A lysine on a helix, with a long hydrocarbon stalk and a charged tip, stands out on the surface considered here. It belongs to the target, an archaeal molybdopterin synthase sulfur carrier subunit, and the binder is a nanobody.

Target sequence: MNIKIRAFGRYKDLMGKSEIKIKLKKGKTIWDVIDLLTEKYPILEKEKRFIIVSRNHTYASLETKLQDGDVITIFPPIVSGG

Starting nanobody: DVQLVESGGGVVQPGGSLRLSCVASGYPYSIEYGGWYRQAPGKEREKVAHIASGGYIGYADSAKGRFTISRDESKNTVYLQMNSLRPEDTAAYYCRAIGVYDLTPYWGQGTLVTVSS

Modelled complex:
Amino acid sequence: MNIKIRAFGRYKDLMGKSEIKIKLKKGKTIWDVIDLLTEKYPILEKEKRFIIVSRNHTYASLETKLQDGDVITIFPPIVSGG
Amino acid sequence: DVQLVESGGGVVQPGGSLRLSCVASGYPYSIEYGGWYRQAPGKEREKVAHIASGGYIGYADSAKGRFTISRDESKNTVYLQMNSLRPEDTAAYYCRAIGVYDLTPYWGQGTLVTVSS
């Protein structure tokens, strides 16, 4: 299945583009996408659990199953306590 | 088509060394992410080492100080130098790459490493 990943803020700068494609096997979840993202960009590992994710413009849990054509948008976490 | 071909596995005595190679073909650009994973019989596949975007290197605790990952971008090749090998390092070793322009993951077919006297 083909998934689009859109990146906002510093994630866009890190990836060098605002949108990338990924081909995944059926049955994968948003967590699997985040897992691949942090594998490719290990600097994100420490914030992995805090990445804000939407699926097709709706906030989604990491356990949400992906479907062909889904658009996953990732946002940096809000840093207010630091 | 992108293909990852591992080589360098074999049978070695405890304390020995092996150098694994992973050559990427069908991909005209350098490998931006390369990693080594292993799976022993009856166990889950686990990461051993990686070289990621920006040259960021990481090792599993079991590999630190004994294994060294490196790459030769001119040959589209990723290496794993394994020193001071132990019987618990016995596993199938798999190369993993992630595409330069996307997050598409690739796996090699695996190469067997047996550490036995």

All structures here are computed, so every effect on binding is a prediction rather than a measurement. Residues are numbered sequentially along each chain, with no antibody numbering scheme. Each design mutates the reference, the best nanobody so far, and is compared with it.

Does L to F at position 103, in CDR3, cost us anything in binding to the target?

Prediction: Yes, it loses some binding. Phenylalanine is larger and more rigid than leucine, but neither nanobody can be placed reliably on the target, so contacts cannot explain the loss. The starting sequence remains the reference.

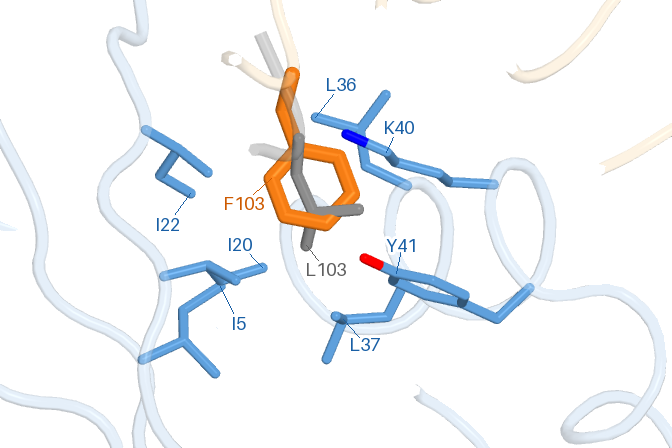
L to F at position 103, with the old side chain gray, the new one orange and target residues, including I20, I22 and L37, blue. Only one of the repeated predictions is pictured each time, with dashes for its possible hydrogen bonds; the discussion ignores those that don't recur across predictions.

What is the binding consequence of P to F at position 105, in CDR3?

Prediction: Decline. The mutation trades a backbone constraint for an aromatic ring. The binding pose is uncertain before and after, and proline stays.

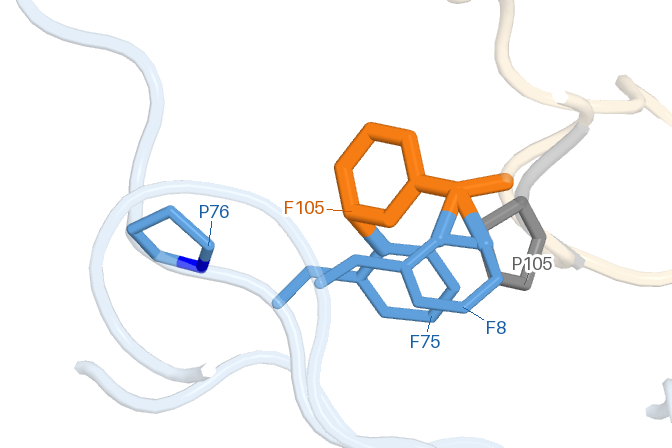
P to F at position 105 near target F8, F75 and P76, with the old binder laid onto the new pose.

How would Y to K at position 33 in CDR1, with A to D at position 52 in CDR2, change the interaction with the target?

Prediction: They would weaken it. Both mutations put charge where there was none. Without a dependable pose or a separate test, neither can be singled out, and both are dropped.

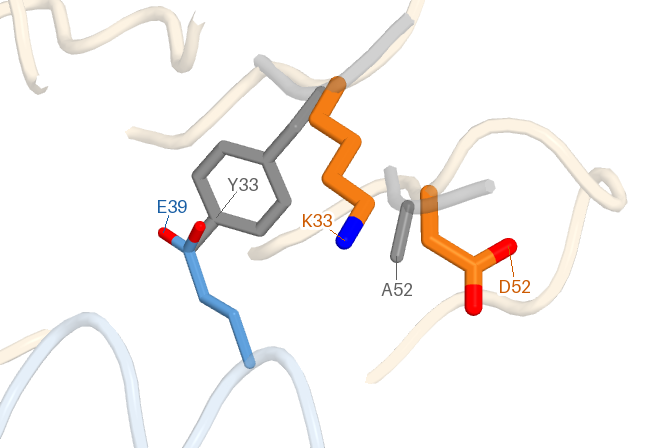
Y to K at position 33 and A to D at position 52, with target E39 and the old binder superimposed on the new pose.

Is there a binding cost to combining S to G at position 53 in CDR2 with R to Y at position 96 and G to A at position 99 in CDR3?

Prediction: Yes, binding falls. The combination removes a positive charge and alters flexibility in two loops. Its placement remains unresolved, leaving the cause unknown and the reference unchanged.

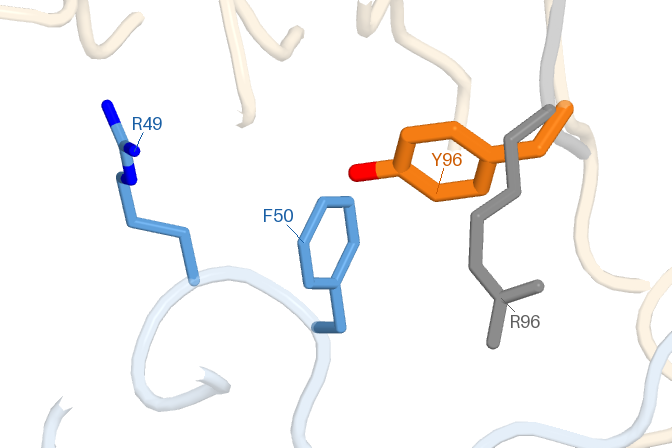
R to Y at position 96 near target R49 and F50, with the old binder overlaid on the new pose.

Which word describes the effect on binding of G to Y at position 99, in CDR3?

Prediction: Decline. Both designs that replace this glycine fare worse, so the loop may need its flexibility or small size, though no trustworthy pose backs that inference. Glycine is kept.

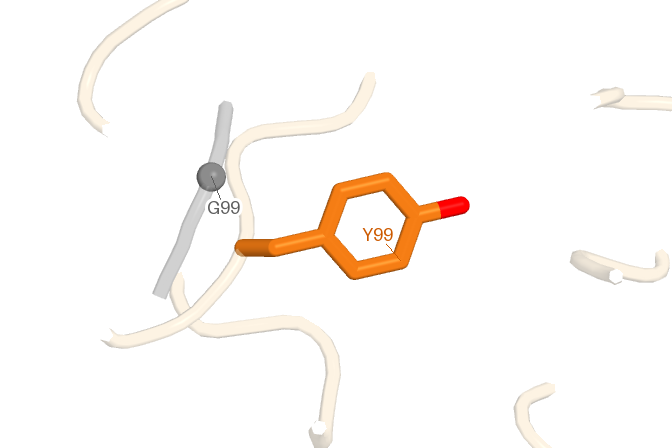
G to Y at position 99, with the old binder laid onto the new pose and no target residue close enough to draw.

How would P to G at position 28 in CDR1, G to D at position 55 in CDR2 and L to V at position 103 in CDR3 change the interaction?

Prediction: They would strengthen it. A well-defined pose emerges, with binder V103 resting against I20 and I22, hydrophobic residues on a target strand. Binder G28 and D55 make no consistent contact with the target, so any contribution from them may come through loop shape or overall charge. This design alone cannot apportion the credit, and all three mutations enter the reference.

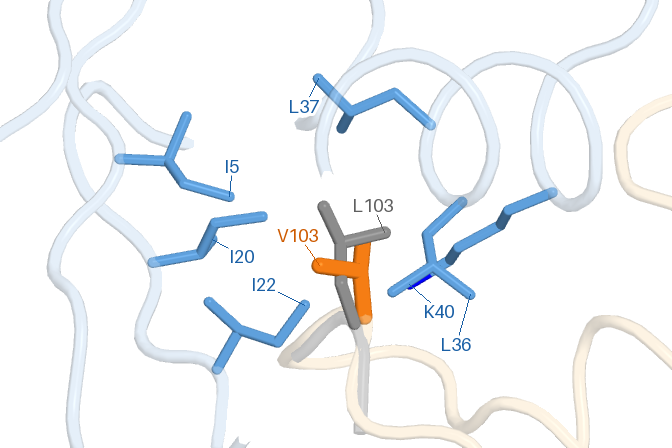
L to V at position 103 among target I5, I20, I22, L36, L37 and K40.

Does T to G at position 104, in CDR3, cost us any binding?

Prediction: Yes, a great deal. Threonine hydrogen bonds to the backbone of target K23, and with glycine the nanobody no longer has a reliable pose. Removing the hydroxyl while loosening the backbone probably unsettles this stretch of the loop. Threonine stays.

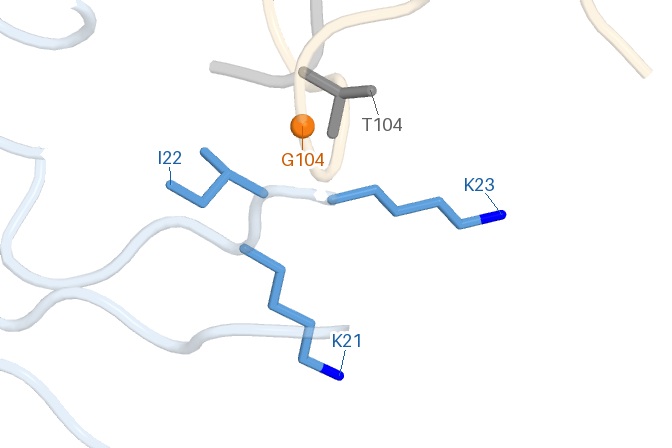
T to G at position 104 beside target K21, I22 and K23.

What binding consequence follows from D to S at position 102, in CDR3?

Prediction: Negligible. Both residues hydrogen bond to target K40 through their backbone, which needs no particular side chain. Serine adds a bond to the backbone of target K21, while binder Y101 loses its backbone bond to target K17. These changes may roughly cancel, and the reference keeps aspartate.

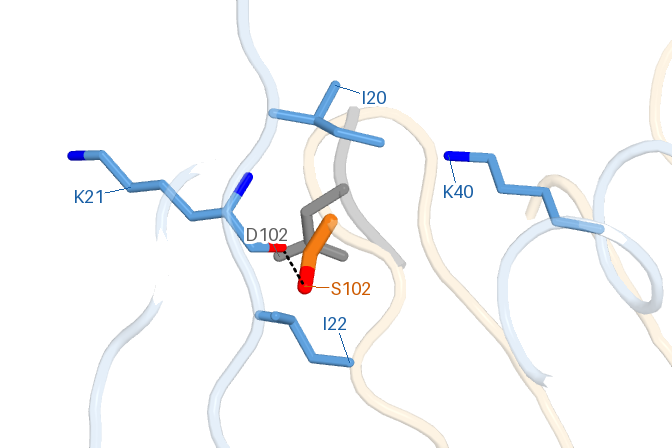
D to S at position 102 with target I20, K21, I22 and K40.

How would R to Y at position 96, in CDR3, change the interaction when made alone?

Prediction: It would weaken it severely. Arginine lies against target E39 and forms a salt bridge with it. Neutral tyrosine cannot replace that charge pairing, and the pose becomes uncertain, suggesting that the bridge helps anchor the nanobody to the helix. Arginine is retained.

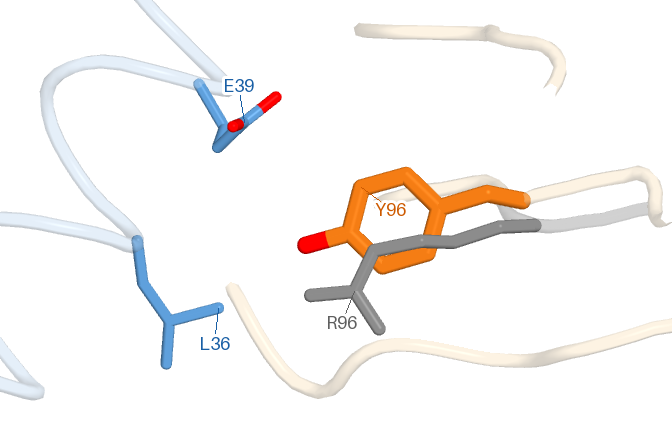
R to Y at position 96 near target L36 and E39.

Do we give up any binding with V to L at position 103, in CDR3?

Prediction: No, the design gains binding. Valine touches target I20 and I22, whereas the longer leucine also reaches I5, L37 and K40. Better filling of this hydrophobic pocket between strand and helix seems to outweigh the loss of binder Y101's backbone bond to target K17.

Leucine returns to the reference, which now differs from the start only at positions 28 and 55. That pair of mutations therefore improves the predicted binding without help from valine.

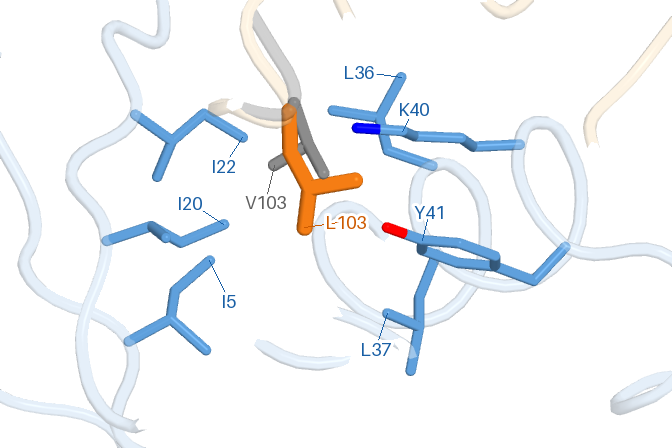
V to L at position 103 among target residues including I5, I20, I22, L37 and K40.

What verdict sums up the binding effect of I to Y at position 98, in CDR3?

Prediction: Improvement. Tyrosine keeps isoleucine's contacts with target E39 and K40, extends to L36 and hydrogen bonds to E39. A ring with a polar tip plausibly suits this partly greasy, partly charged helix face.

The interface also shifts elsewhere. Binder E32 gains salt bridges to target K17 and K40 and a hydrogen bond to Y41. Binder Y33 loses its bond to target E39, and binder S53 loses its backbone bond with K40 and its contact with Y41. Tyrosine joins the reference.

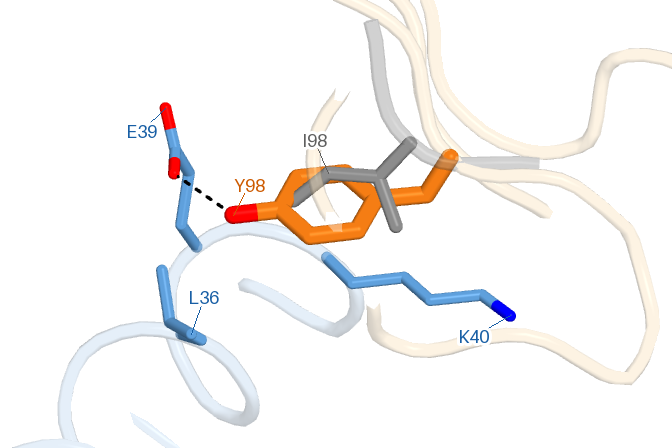
I to Y at position 98 beside target L36, E39 and K40.

What would V to E at position 100, in CDR3, do to the interaction?

Prediction: It would weaken it greatly. An acid near target K17 and K40 looks attractive, yet glutamate forms no salt bridge. It keeps valine's backbone bond to K40 and loses the one to K17. Binder Y101 loses its contact with target K17 and its backbone pairing with K21, and binder E32 no longer bonds to Y41.

New contacts from binder Y33 and Y56 to target P42, and from Y56 to I43, apparently cannot make up for a disturbed CDR3. The reference stands.

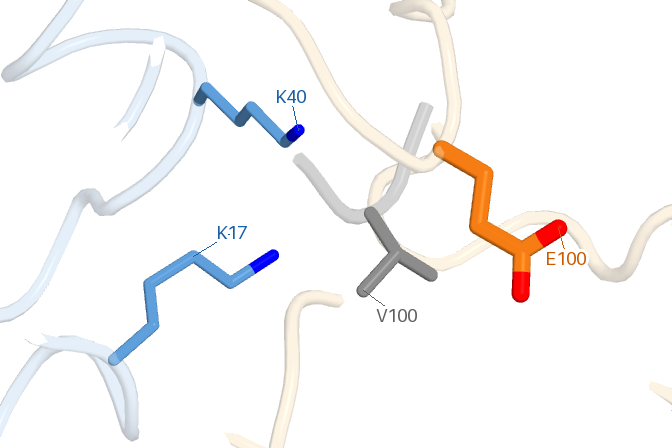
V to E at position 100 near target K17 and K40.

Does E to D at position 32 in CDR1, together with D to E at position 102 in CDR3, carry a binding cost?

Prediction: Yes, binding drops. Both mutations preserve charge but alter reach. The shorter D32 holds on to target K40 but loses the K17 salt bridge and the Y41 hydrogen bond. At position 102, where aspartate now only grazes the target, glutamate makes a backbone bond to K40. Binder Y101 loses contacts with target K17 and K21, while binder Y56 gains I43. Either mutation could be responsible, and neither is kept.

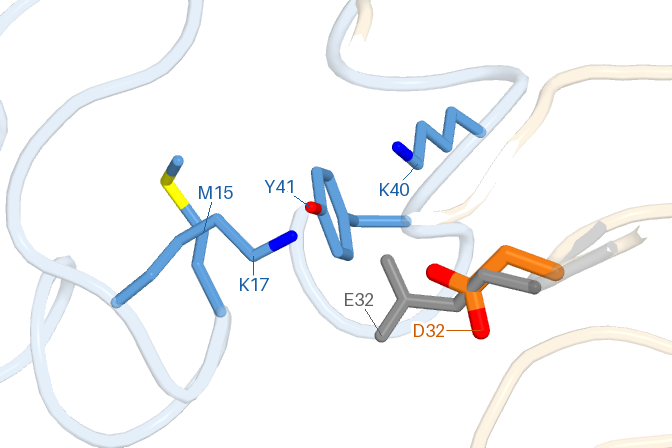
E to D at position 32 with target M15, K17, K40 and Y41.

What happens to binding with Y to E at position 101 and L to V at position 103, both in CDR3?

Prediction: Decline. Tyrosine lies against target K17 and pairs with the backbone of K21, whereas glutamate merely brushes I20. Valine touches the same target residues as leucine, though perhaps less snugly, given their earlier comparison. Hydrogen bonds from binder E32 to target Y41 and from binder T104 to target K23 also vanish, while binder Y56 picks up I43. The mutations' effects cannot be separated, and both are discarded.

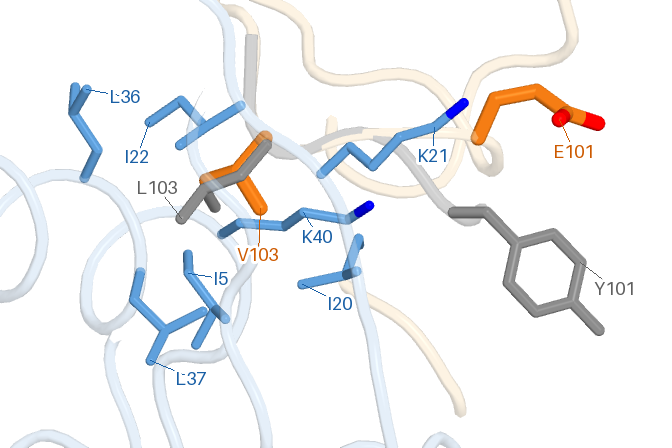
Y to E at position 101 and L to V at position 103, with target residues including I20, K21, I22 and L37.

How would Y to M at position 98 and V to K at position 100, both in CDR3, alter the interaction?

Prediction: They would strengthen it. Flexible, nonpolar methionine covers target L36, E39 and K40 without tyrosine's hydrogen bond. Lysine only skims K40, giving up valine's backbone bonds to K17 and K40.

Binder Y33 regains its bond to target E39, and binder S53 settles against K40 with their backbone bond restored. Meanwhile, binder E32 loses its links to target K17 and Y41, and framework Y37 of the binder loses a bond to E39. The gain may come from this resettling, but neither mutation can claim it alone. Both pass into the reference.

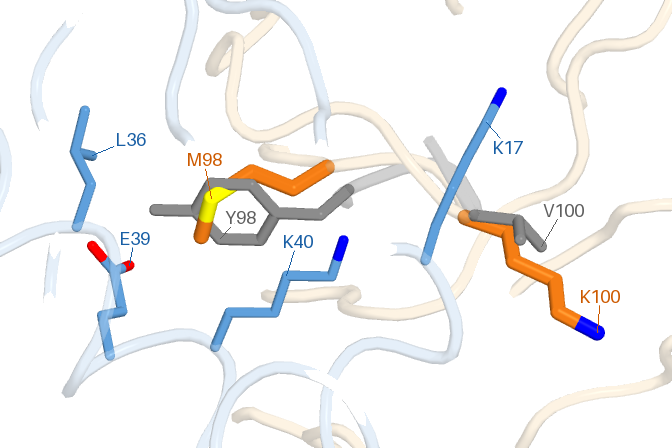
Y to M at position 98 and V to K at position 100, with target K17, L36, E39 and K40.

Does L to F at position 103, in CDR3, cost us binding in this reference?

Prediction: Yes, some binding is lost. Phenylalanine keeps leucine's contacts, including the backbone bond with target K21, and adds I5, M15 and Y41. Binder K100 gains a backbone bond to target K40, but binder D102 loses its own, and binder S53 no longer rests against that lysine. The ring may be too bulky to fit without shifting its neighbors, so touching more residues need not mean a better fit. Leucine stays.

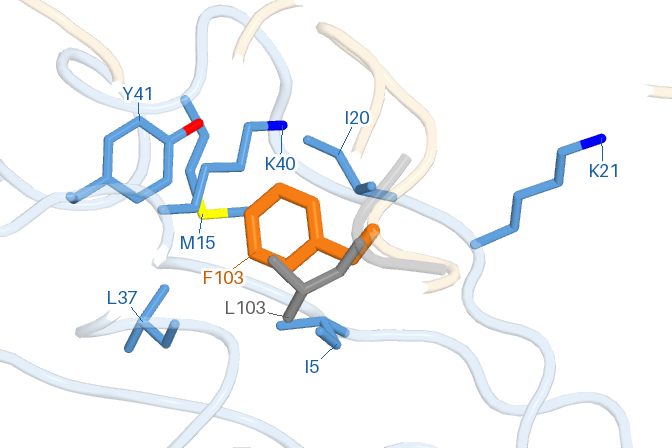
L to F at position 103 among target I5, M15, I20, K21, L37, K40 and Y41.

The best design overall carries P to G at position 28, G to D at position 55, I to M at position 98 and V to K at position 100. It has a confidently modeled interface and is predicted to bind far better than the start.

Best nanobody: DVQLVESGGGVVQPGGSLRLSCVASGYGYSIEYGGWYRQAPGKEREKVAHIASGDYIGYADSAKGRFTISRDESKNTVYLQMNSLRPEDTAAYYCRAMGKYDLTPYWGQGTLVTVSS

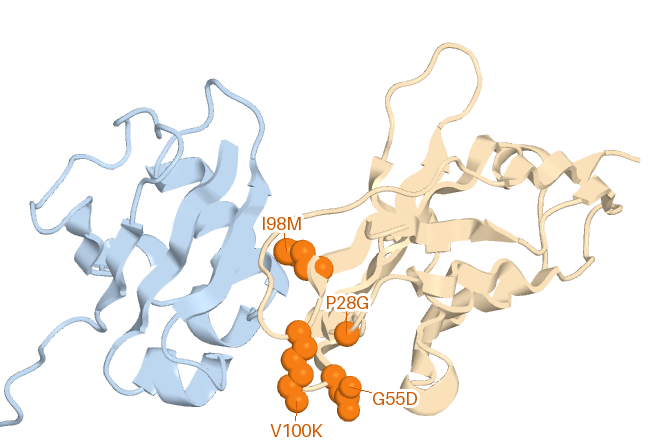
The whole final complex, with the target pale blue, the binder pale orange and side chains that differ from the start as orange spheres.

The predictions favor a binder whose CDR3 spans the target's strand and helix. On the strand side, they favor leucine at binder position 103, against target I20, I22 and L37 and paired with the backbone of K21. Threonine at 104 bonds to the backbone of target K23, and tyrosine at 101 lies over G16 and K17.

On the helix, they favor arginine at binder position 96 to pair with target E39, supported by tyrosine at 33, and a long, largely nonpolar side chain at 98 that reaches L36. Target K40 is the hub, met by binder E32's acid and the backbones of binder S53, G99 and D102. Binder A52 and Y56 cover target P42, and binder P105 meets L36. Glycine at 28 and aspartate at 55 are favored as a pair, despite making no steady contact.

The predictions argue most strongly against tyrosine at 96, glycine at 104 and glutamate at 100, where nearby target lysines do not guarantee a salt bridge. At 103, they prefer leucine's fit to both the smaller valine and the bulkier phenylalanine.